# Editing a minibinder against a Thalassospira HPt domain

The target, an HPt domain-containing protein from Thalassospira (possibly one domain of it): MTLLNDAQKADLKSKLKKLQDDYAKSIPEKLTEISTSWEQYVNRQDDASIHHLINCTHKLAGTAKTYGFAEIGTLASNAEDELIALHEQTPSDREISASSQAIERLVKYR

The starting design, a 72-residue minibinder: SPAEIKDTLAGMTVGTDTKELFKLIDNIDGIPKAEVLRILNSMIATLEKFPDNKEAQILLGIVKQFKSDVEN

The two are predicted to dock like this:
Amino acid sequence: MTLLNDAQKADLKSKLKKLQDDYAKSIPEKLTEISTSWEQYVNRQDDASIHHLINCTHKLAGTAKTYGFAEIGTLASNAEDELIALHEQTPSDREISASSQAIERLVKYR
Amino acid sequence: SPAEIKDTLAGMTVGTDTKELFKLIDNIDGIPKAEVLRILNSMIATLEKFPDNKEAQILLGIVKQFKSDVEN
Repeated sequence: MTLLNDAQKADLKSKLKKLQDDYAKSIPEKLTEISTSWEQYVNRQDDASIHHLINCTHKLAGTAKTYGFAEIGTLASNAEDELIALHEQTPSDREISASSQAIERLVKYR
Repeated sequence: SPAEIKDTLAGMTVGTDTKELFKLIDNIDGIPKAEVLRILNSMIATLEKFPDNKEAQILLGIVKQFKSDVEN
């Protein structure tokens, strides 16, 4: 006795595949928002910009693993960690450079 | 604060992976029904912690359909 028939298996797999494909198509837009928000933070160094960046990288880190994009998820988590450190300290050129490098590795992901 | 945001989303990836769902579907006939339901219930509980995450809520709908199909 089977728990799912072939039609049920195919339907579930089709929905999962569509979800993965839709997520993959959204990645360039998510990366562009992060890059744009980083440029805004560099120009303003304000709490709203850094909070938005941390939120964007956090969401990307959390969702990318779920949808099968573990490498981009790791890169997003690393960028998030640098941004949190940058926000919790008085910004220095070294700390801004560290966040910039982590963001560059993320947004150039292929 | 940023740390609170990180904690909210970090748990989303635990026990919830679309690749594991494909494997579960492909191998389901070799798994006891009670174990399949336990796995699906665990995923549902995890995904319900993220009501404001659109991607998680879409996946939650799929996992709930999967559970319903197994139960019926």

The site ran from the target's N-terminal loop (L3, L4) along a helix where leucines (L12, L16, L19) sat among charged residues, and across to another helical stretch around K59 to Y67. The binder met it mainly with helices 1 and 3.

All structures and outcomes here were computed, not measured. Each step made one edit to the incumbent, the best design so far.

## Step 1: I5->E

The binder's I5, in helix 1, lay against target H58 and made a backbone hydrogen bond with it. With I5->E present, the binder's hold was predicted to stay about the same. Glutamate found no steady partner, suggesting that the H58 contact was dispensable. The edit was not kept.

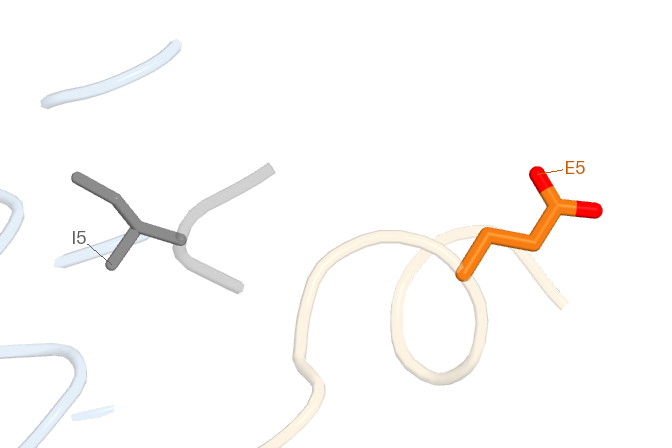
I5->E, with no target residue near enough to draw; close-ups show old side chains in gray, new ones in orange and target residues in blue. Dashes in these pictures mark polar contacts in a single prediction; some don't hold up in repeat predictions, and the text doesn't count them.

## Step 2: D29->F

D29, in the loop after the binder's helix 1, touched target T2 and formed a salt bridge with K9. After D29->F, the binder was predicted to bind far more loosely. It could not be placed reliably on the target. Trading a charge pair for a bulky ring may have been the cause.

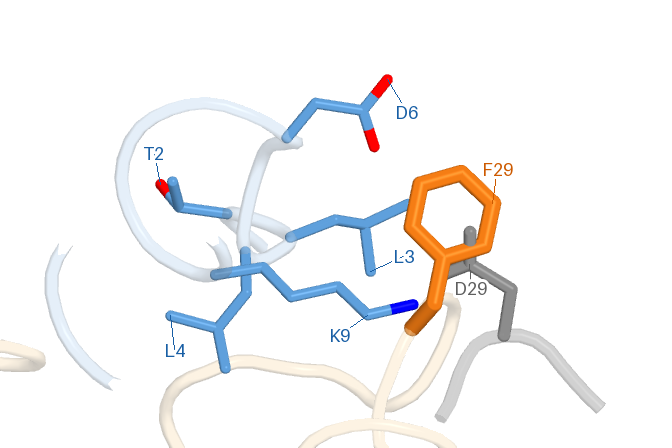
D29->F, with target T2, L3, L4, D6 and K9.

## Step 3: F66->D

F66, in binder helix 3, rested on target L4 and L12. Grafting F66->D onto the incumbent greatly loosened its predicted grip. No dependable binding position emerged, probably because a charge between two leucines is costly to bury.

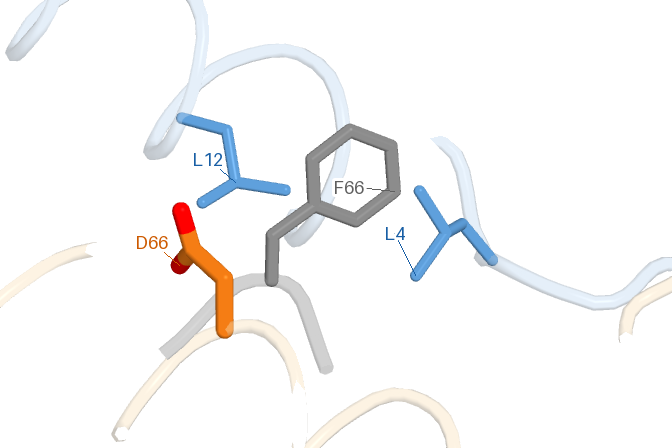
F66->D, with target L4 and L12.

## Step 4: E55->R

E55, also in binder helix 3, touched target Y23 and Y67, with a backbone hydrogen bond to Y67 and a salt bridge to K30. Provided E55->R was present, the hold was expected to tighten, and this became the incumbent.

Arginine gave up both polar links but kept the tyrosines and reached target L19, while binder A56 took over the backbone bond to Y67. The longer side chain may have covered this nonpolar patch well enough to outweigh the lost salt bridge.

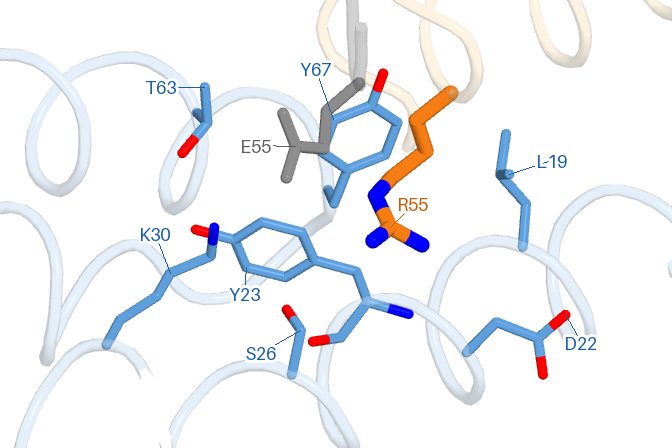
E55->R, with target residues including L19, D22, Y23, K30 and Y67.

## Step 5: G11->A

The binder's G11, in helix 1, had no lasting contact with the target. After G11->A, the design was expected to bind as before, so glycine stayed. Alanine touched target T63, and binder T8 and M12 gained contacts, but binder T18 lost its hydrogen bonds to target Q20 and T66. Gains and losses may have cancelled.

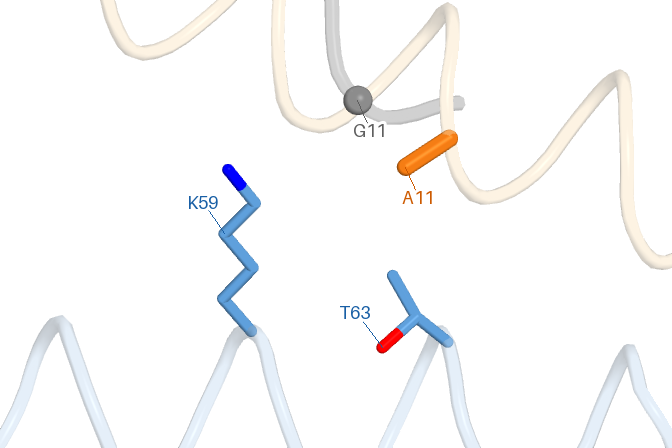
G11->A, with target K59 and T63.

## Step 6: Q65->K

Q65, in binder helix 3, hydrogen-bonded to target D11 and K15 and leaned on L12 and K15. Adding Q65->K left the modelled grip essentially unchanged, and the incumbent stood. Lysine kept the packing and made a salt bridge with D11, a gain perhaps offset by losing the hydrogen bond to K15.

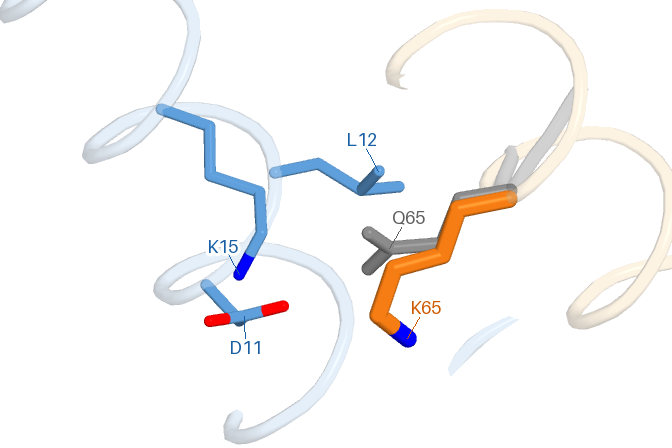
Q65->K, with target D11, L12 and K15.

## Step 7: T13->S

T13, in binder helix 1, only grazed target G62. With T13->S in place, the predicted hold was much the same, and the edit was dropped. Serine brushed target K65 instead, apparently exchanging one marginal contact for another.

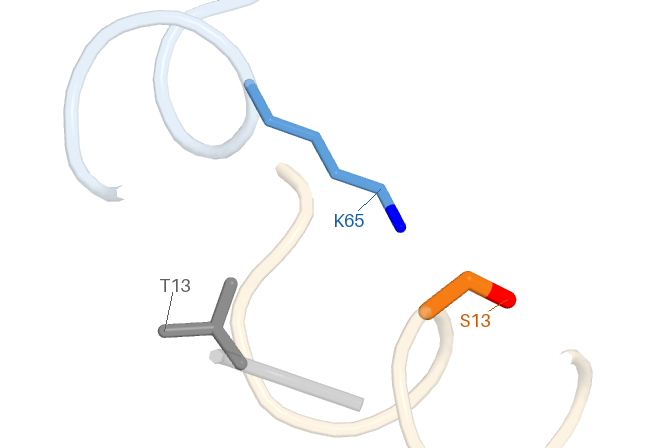
T13->S, with target K65.

## Step 8: D69->I

D69, near the end of binder helix 3, sat against target Q8. After D69->I, the binder was predicted to hold on about as well, so aspartate remained. Isoleucine kept Q8 and added target L4, while binder V70 moved from L4 to L3. Packing may have been more rearranged than improved.

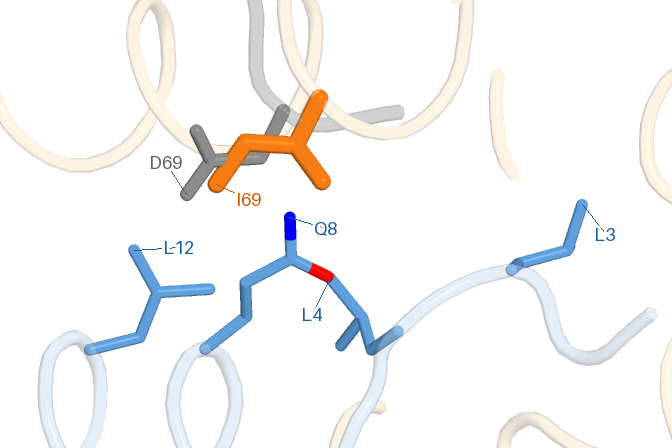
D69->I, with target L3, L4, Q8 and L12.

## Step 9: D7->E

D7, in binder helix 1, had no steady partner on the target. Grafting D7->E onto the incumbent made little difference to its computed grip, and the edit was set aside. Glutamate carried the same charge one carbon farther and still engaged nothing.

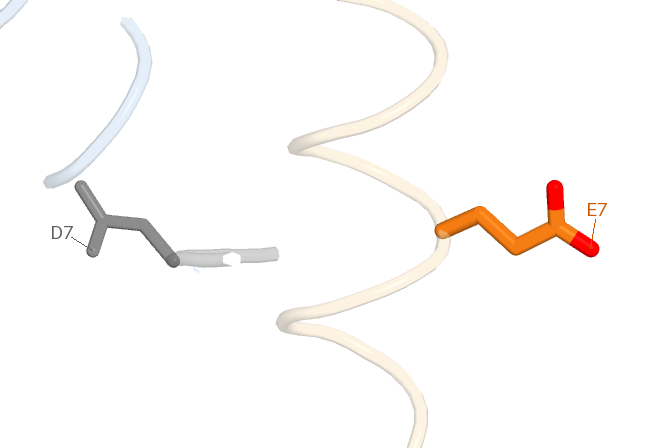
D7->E, with no target residue close enough to show.

## Step 10: E4->P

The binder's E4, early in helix 1, also lacked a stable contact. Provided E4->P was present, the hold was expected to stay level, and the incumbent remained. Proline found no partner either, though binder I5 picked up target I54. Helices often tolerate proline in their first turn, which may explain the lack of a penalty.

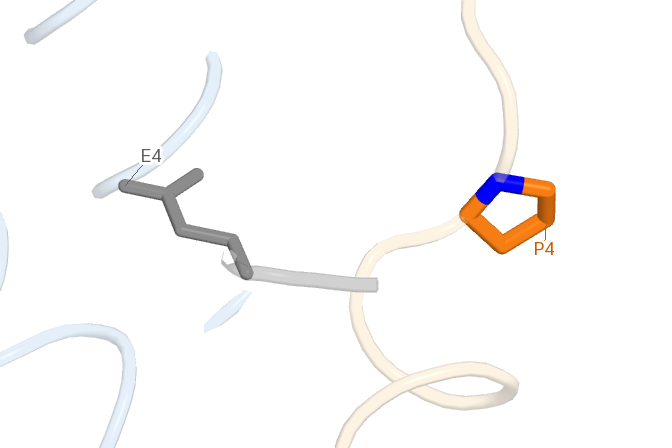
E4->P, with no target residue in drawing range.

## Step 11: F22->L

F22, in binder helix 1, spread across target K13, L16, K17 and Q20. After F22->L, the binder was expected to bind much as before, and phenylalanine was retained. Leucine lost only Q20, suggesting that nonpolar bulk could do the job without an aromatic ring.

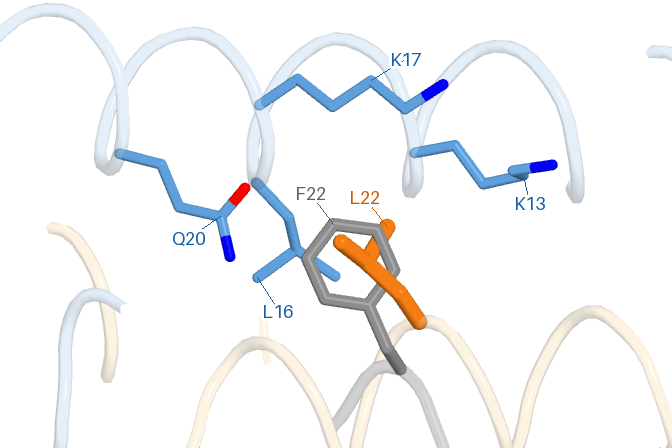
F22->L, with target K13, L16, K17 and Q20.

## Step 12: G11->Y

The binder's G11 still made no regular contact from helix 1. Putting G11->Y into the incumbent sharply weakened its predicted grip. Tyrosine touched target T63, and binder T18 lost its hydrogen bonds. Alanine had done both without a penalty, so those changes do not explain the drop. The ring may simply have been too large for this spot.

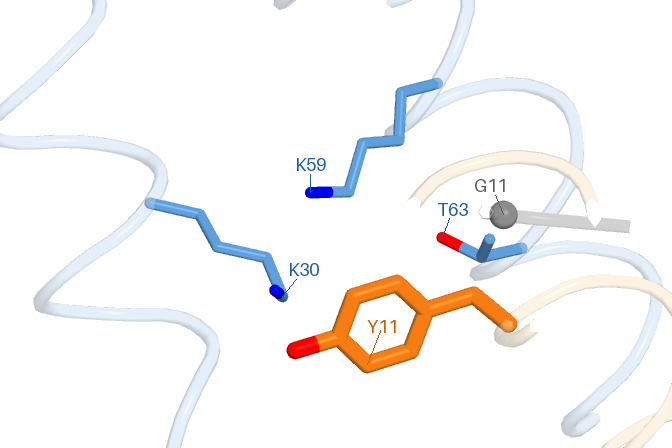
G11->Y, with target K30, K59 and T63.

## Step 13: K19->N

K19, in binder helix 1, touched G68 in a target loop. With K19->N present, the modelled hold barely moved, so lysine stayed. Asparagine hydrogen-bonded to target Q20, and binder T18 reached target L16, seemingly an even trade for G68.

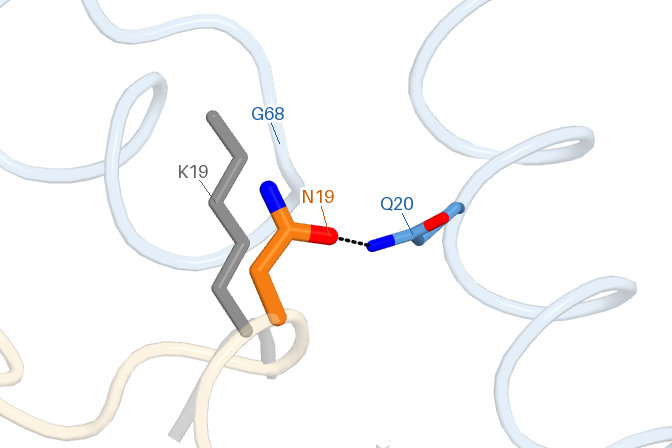
K19->N, with target Q20 and G68.

## Step 14: T13->I

The binder's T13 had only its faint contact with target G62. After T13->I, the design was predicted to bind as before, and the edit was not adopted. Isoleucine settled against target K65, but that extra packing appeared to be worth little.

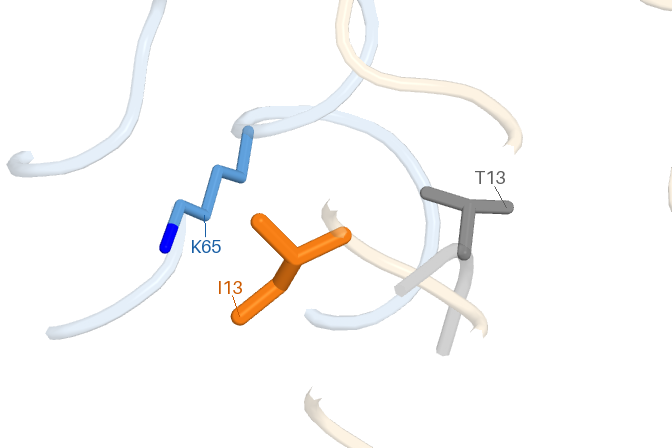
T13->I, with target K65.

## Step 15: I25->D

I25, in binder helix 1, nestled among target K9, L12 and K13. Grafting I25->D onto the incumbent severely loosened its computed grip. Aspartate made no lasting contact, and the binder docked differently. Despite the flanking lysines, this spot seemed to need a nonpolar partner for L12 and the lysines' carbon chains.

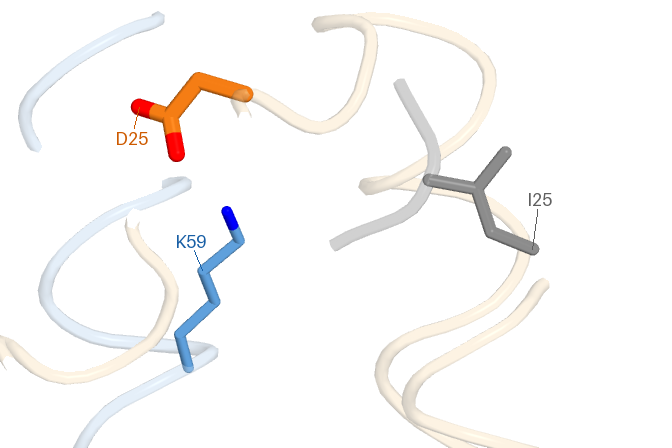
I25->D, with target K59.

## Step 16: T13->K

Binder T13, still just skimming target G62, was next given a positive charge. Provided T13->K was present, the hold was predicted to remain similar, and threonine stayed. Lysine had no steady contact. With serine and isoleucine also making no clear difference, this position seemed to contribute little.

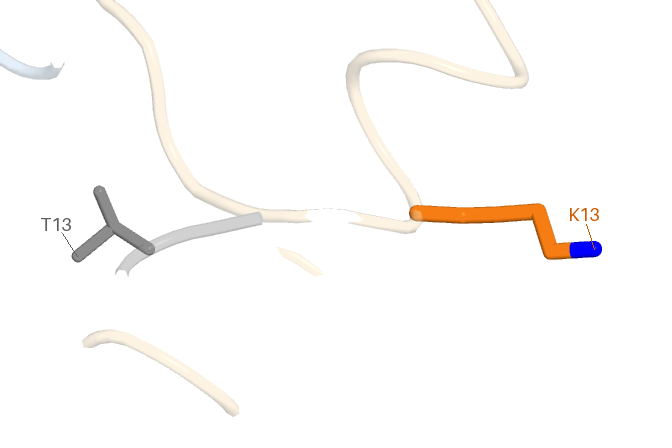
T13->K, with no target residue near enough to appear.

## Step 17: R55->D

The binder's R55 lay across target L19, Y23 and Y67. After R55->D, the binder was predicted to bind more loosely, so arginine was kept. Aspartate restored the salt bridge to target K30 and touched Y23 and T63, but missed L19. Both acids at this position had paired with K30 and trailed arginine, suggesting that reach or positive charge mattered more than that pairing.

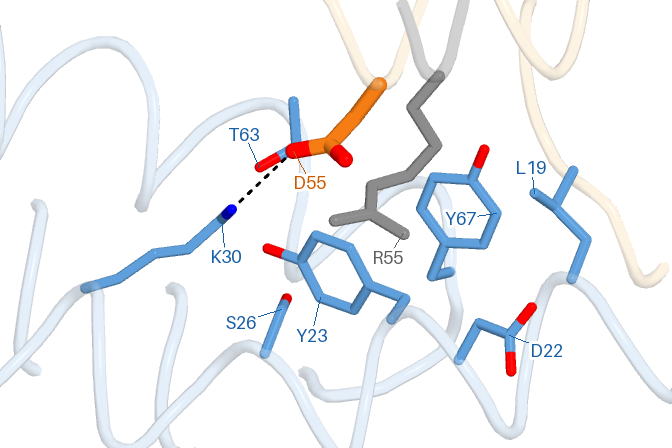
R55->D, with target residues including L19, Y23, K30, T63 and Y67.

## Step 18: Q65->E

The binder's Q65 still hydrogen-bonded to target D11 and K15 while resting on L12 and K15. Grafting Q65->E onto the incumbent improved its predicted grip, and the edit was kept.

Glutamate preserved the packing and formed a salt bridge with K15, despite the like charge of D11 nearby. Since lysine had paired with D11 to no benefit, K15 may be the more useful partner. Contacts along binder helix 1 shifted too and could have contributed: E4 met target N55, D7 paired with target K59 and M12 touched target G62, while T18 lost its hydrogen bonds.

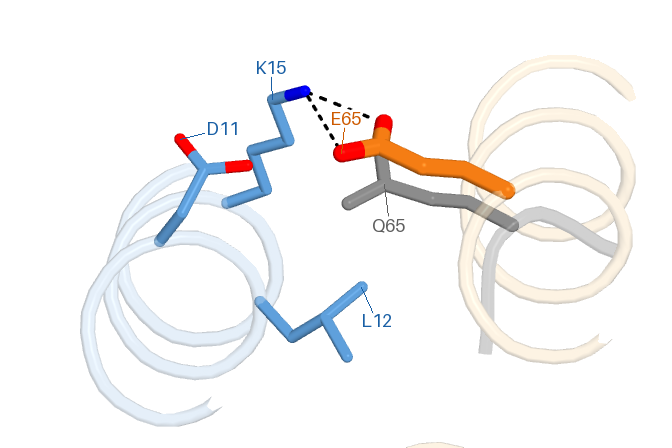
Q65->E, with target D11, L12 and K15.

## The final design: E55->R + Q65->E

The best design overall: SPAEIKDTLAGMTVGTDTKELFKLIDNIDGIPKAEVLRILNSMIATLEKFPDNKRAQILLGIVKEFKSDVEN

With these two edits, it was predicted to bind far better than the starting design, and its interface was modelled with confidence.

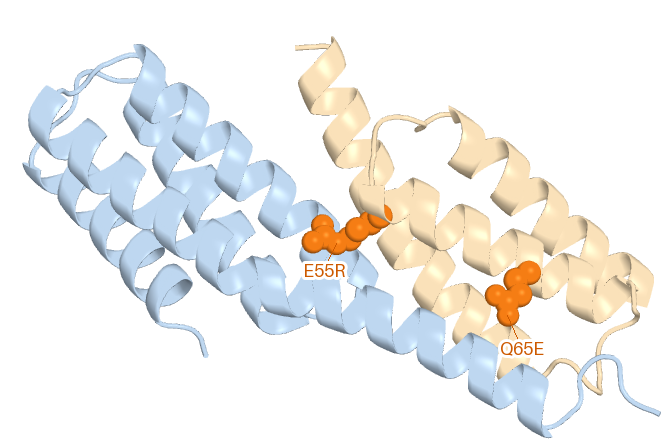
The final complex, with the target in pale blue, the binder in pale orange and the side chains from E55->R + Q65->E as orange spheres.

## What this target wants from a binder

The predictions favored a nonpolar face over the target's leucines. Binder I25 and F66 both met target L12, and aspartate at either position was heavily penalized. Binder L21, F22 and I62 covered target L16, I58 and L59 covered L19, and I28 and V36 met the N-terminal loop. Of these supporting positions only 22 was edited, and leucine served about as well there.

Around that core, the predictions favored arginine at binder position 55, long enough to reach target L19 and, in the final model, to pair with D22. They also favored glutamate at 65, facing target K15, and the original aspartate at 29, facing target K9. The substitutions tried at binder positions 4, 5, 7, 13, 19 and 69 made little difference.

On this computed evidence, a binder should avoid aspartate at 25 or 66, an acid at 55, and a bulky aromatic ring at 11 or 29.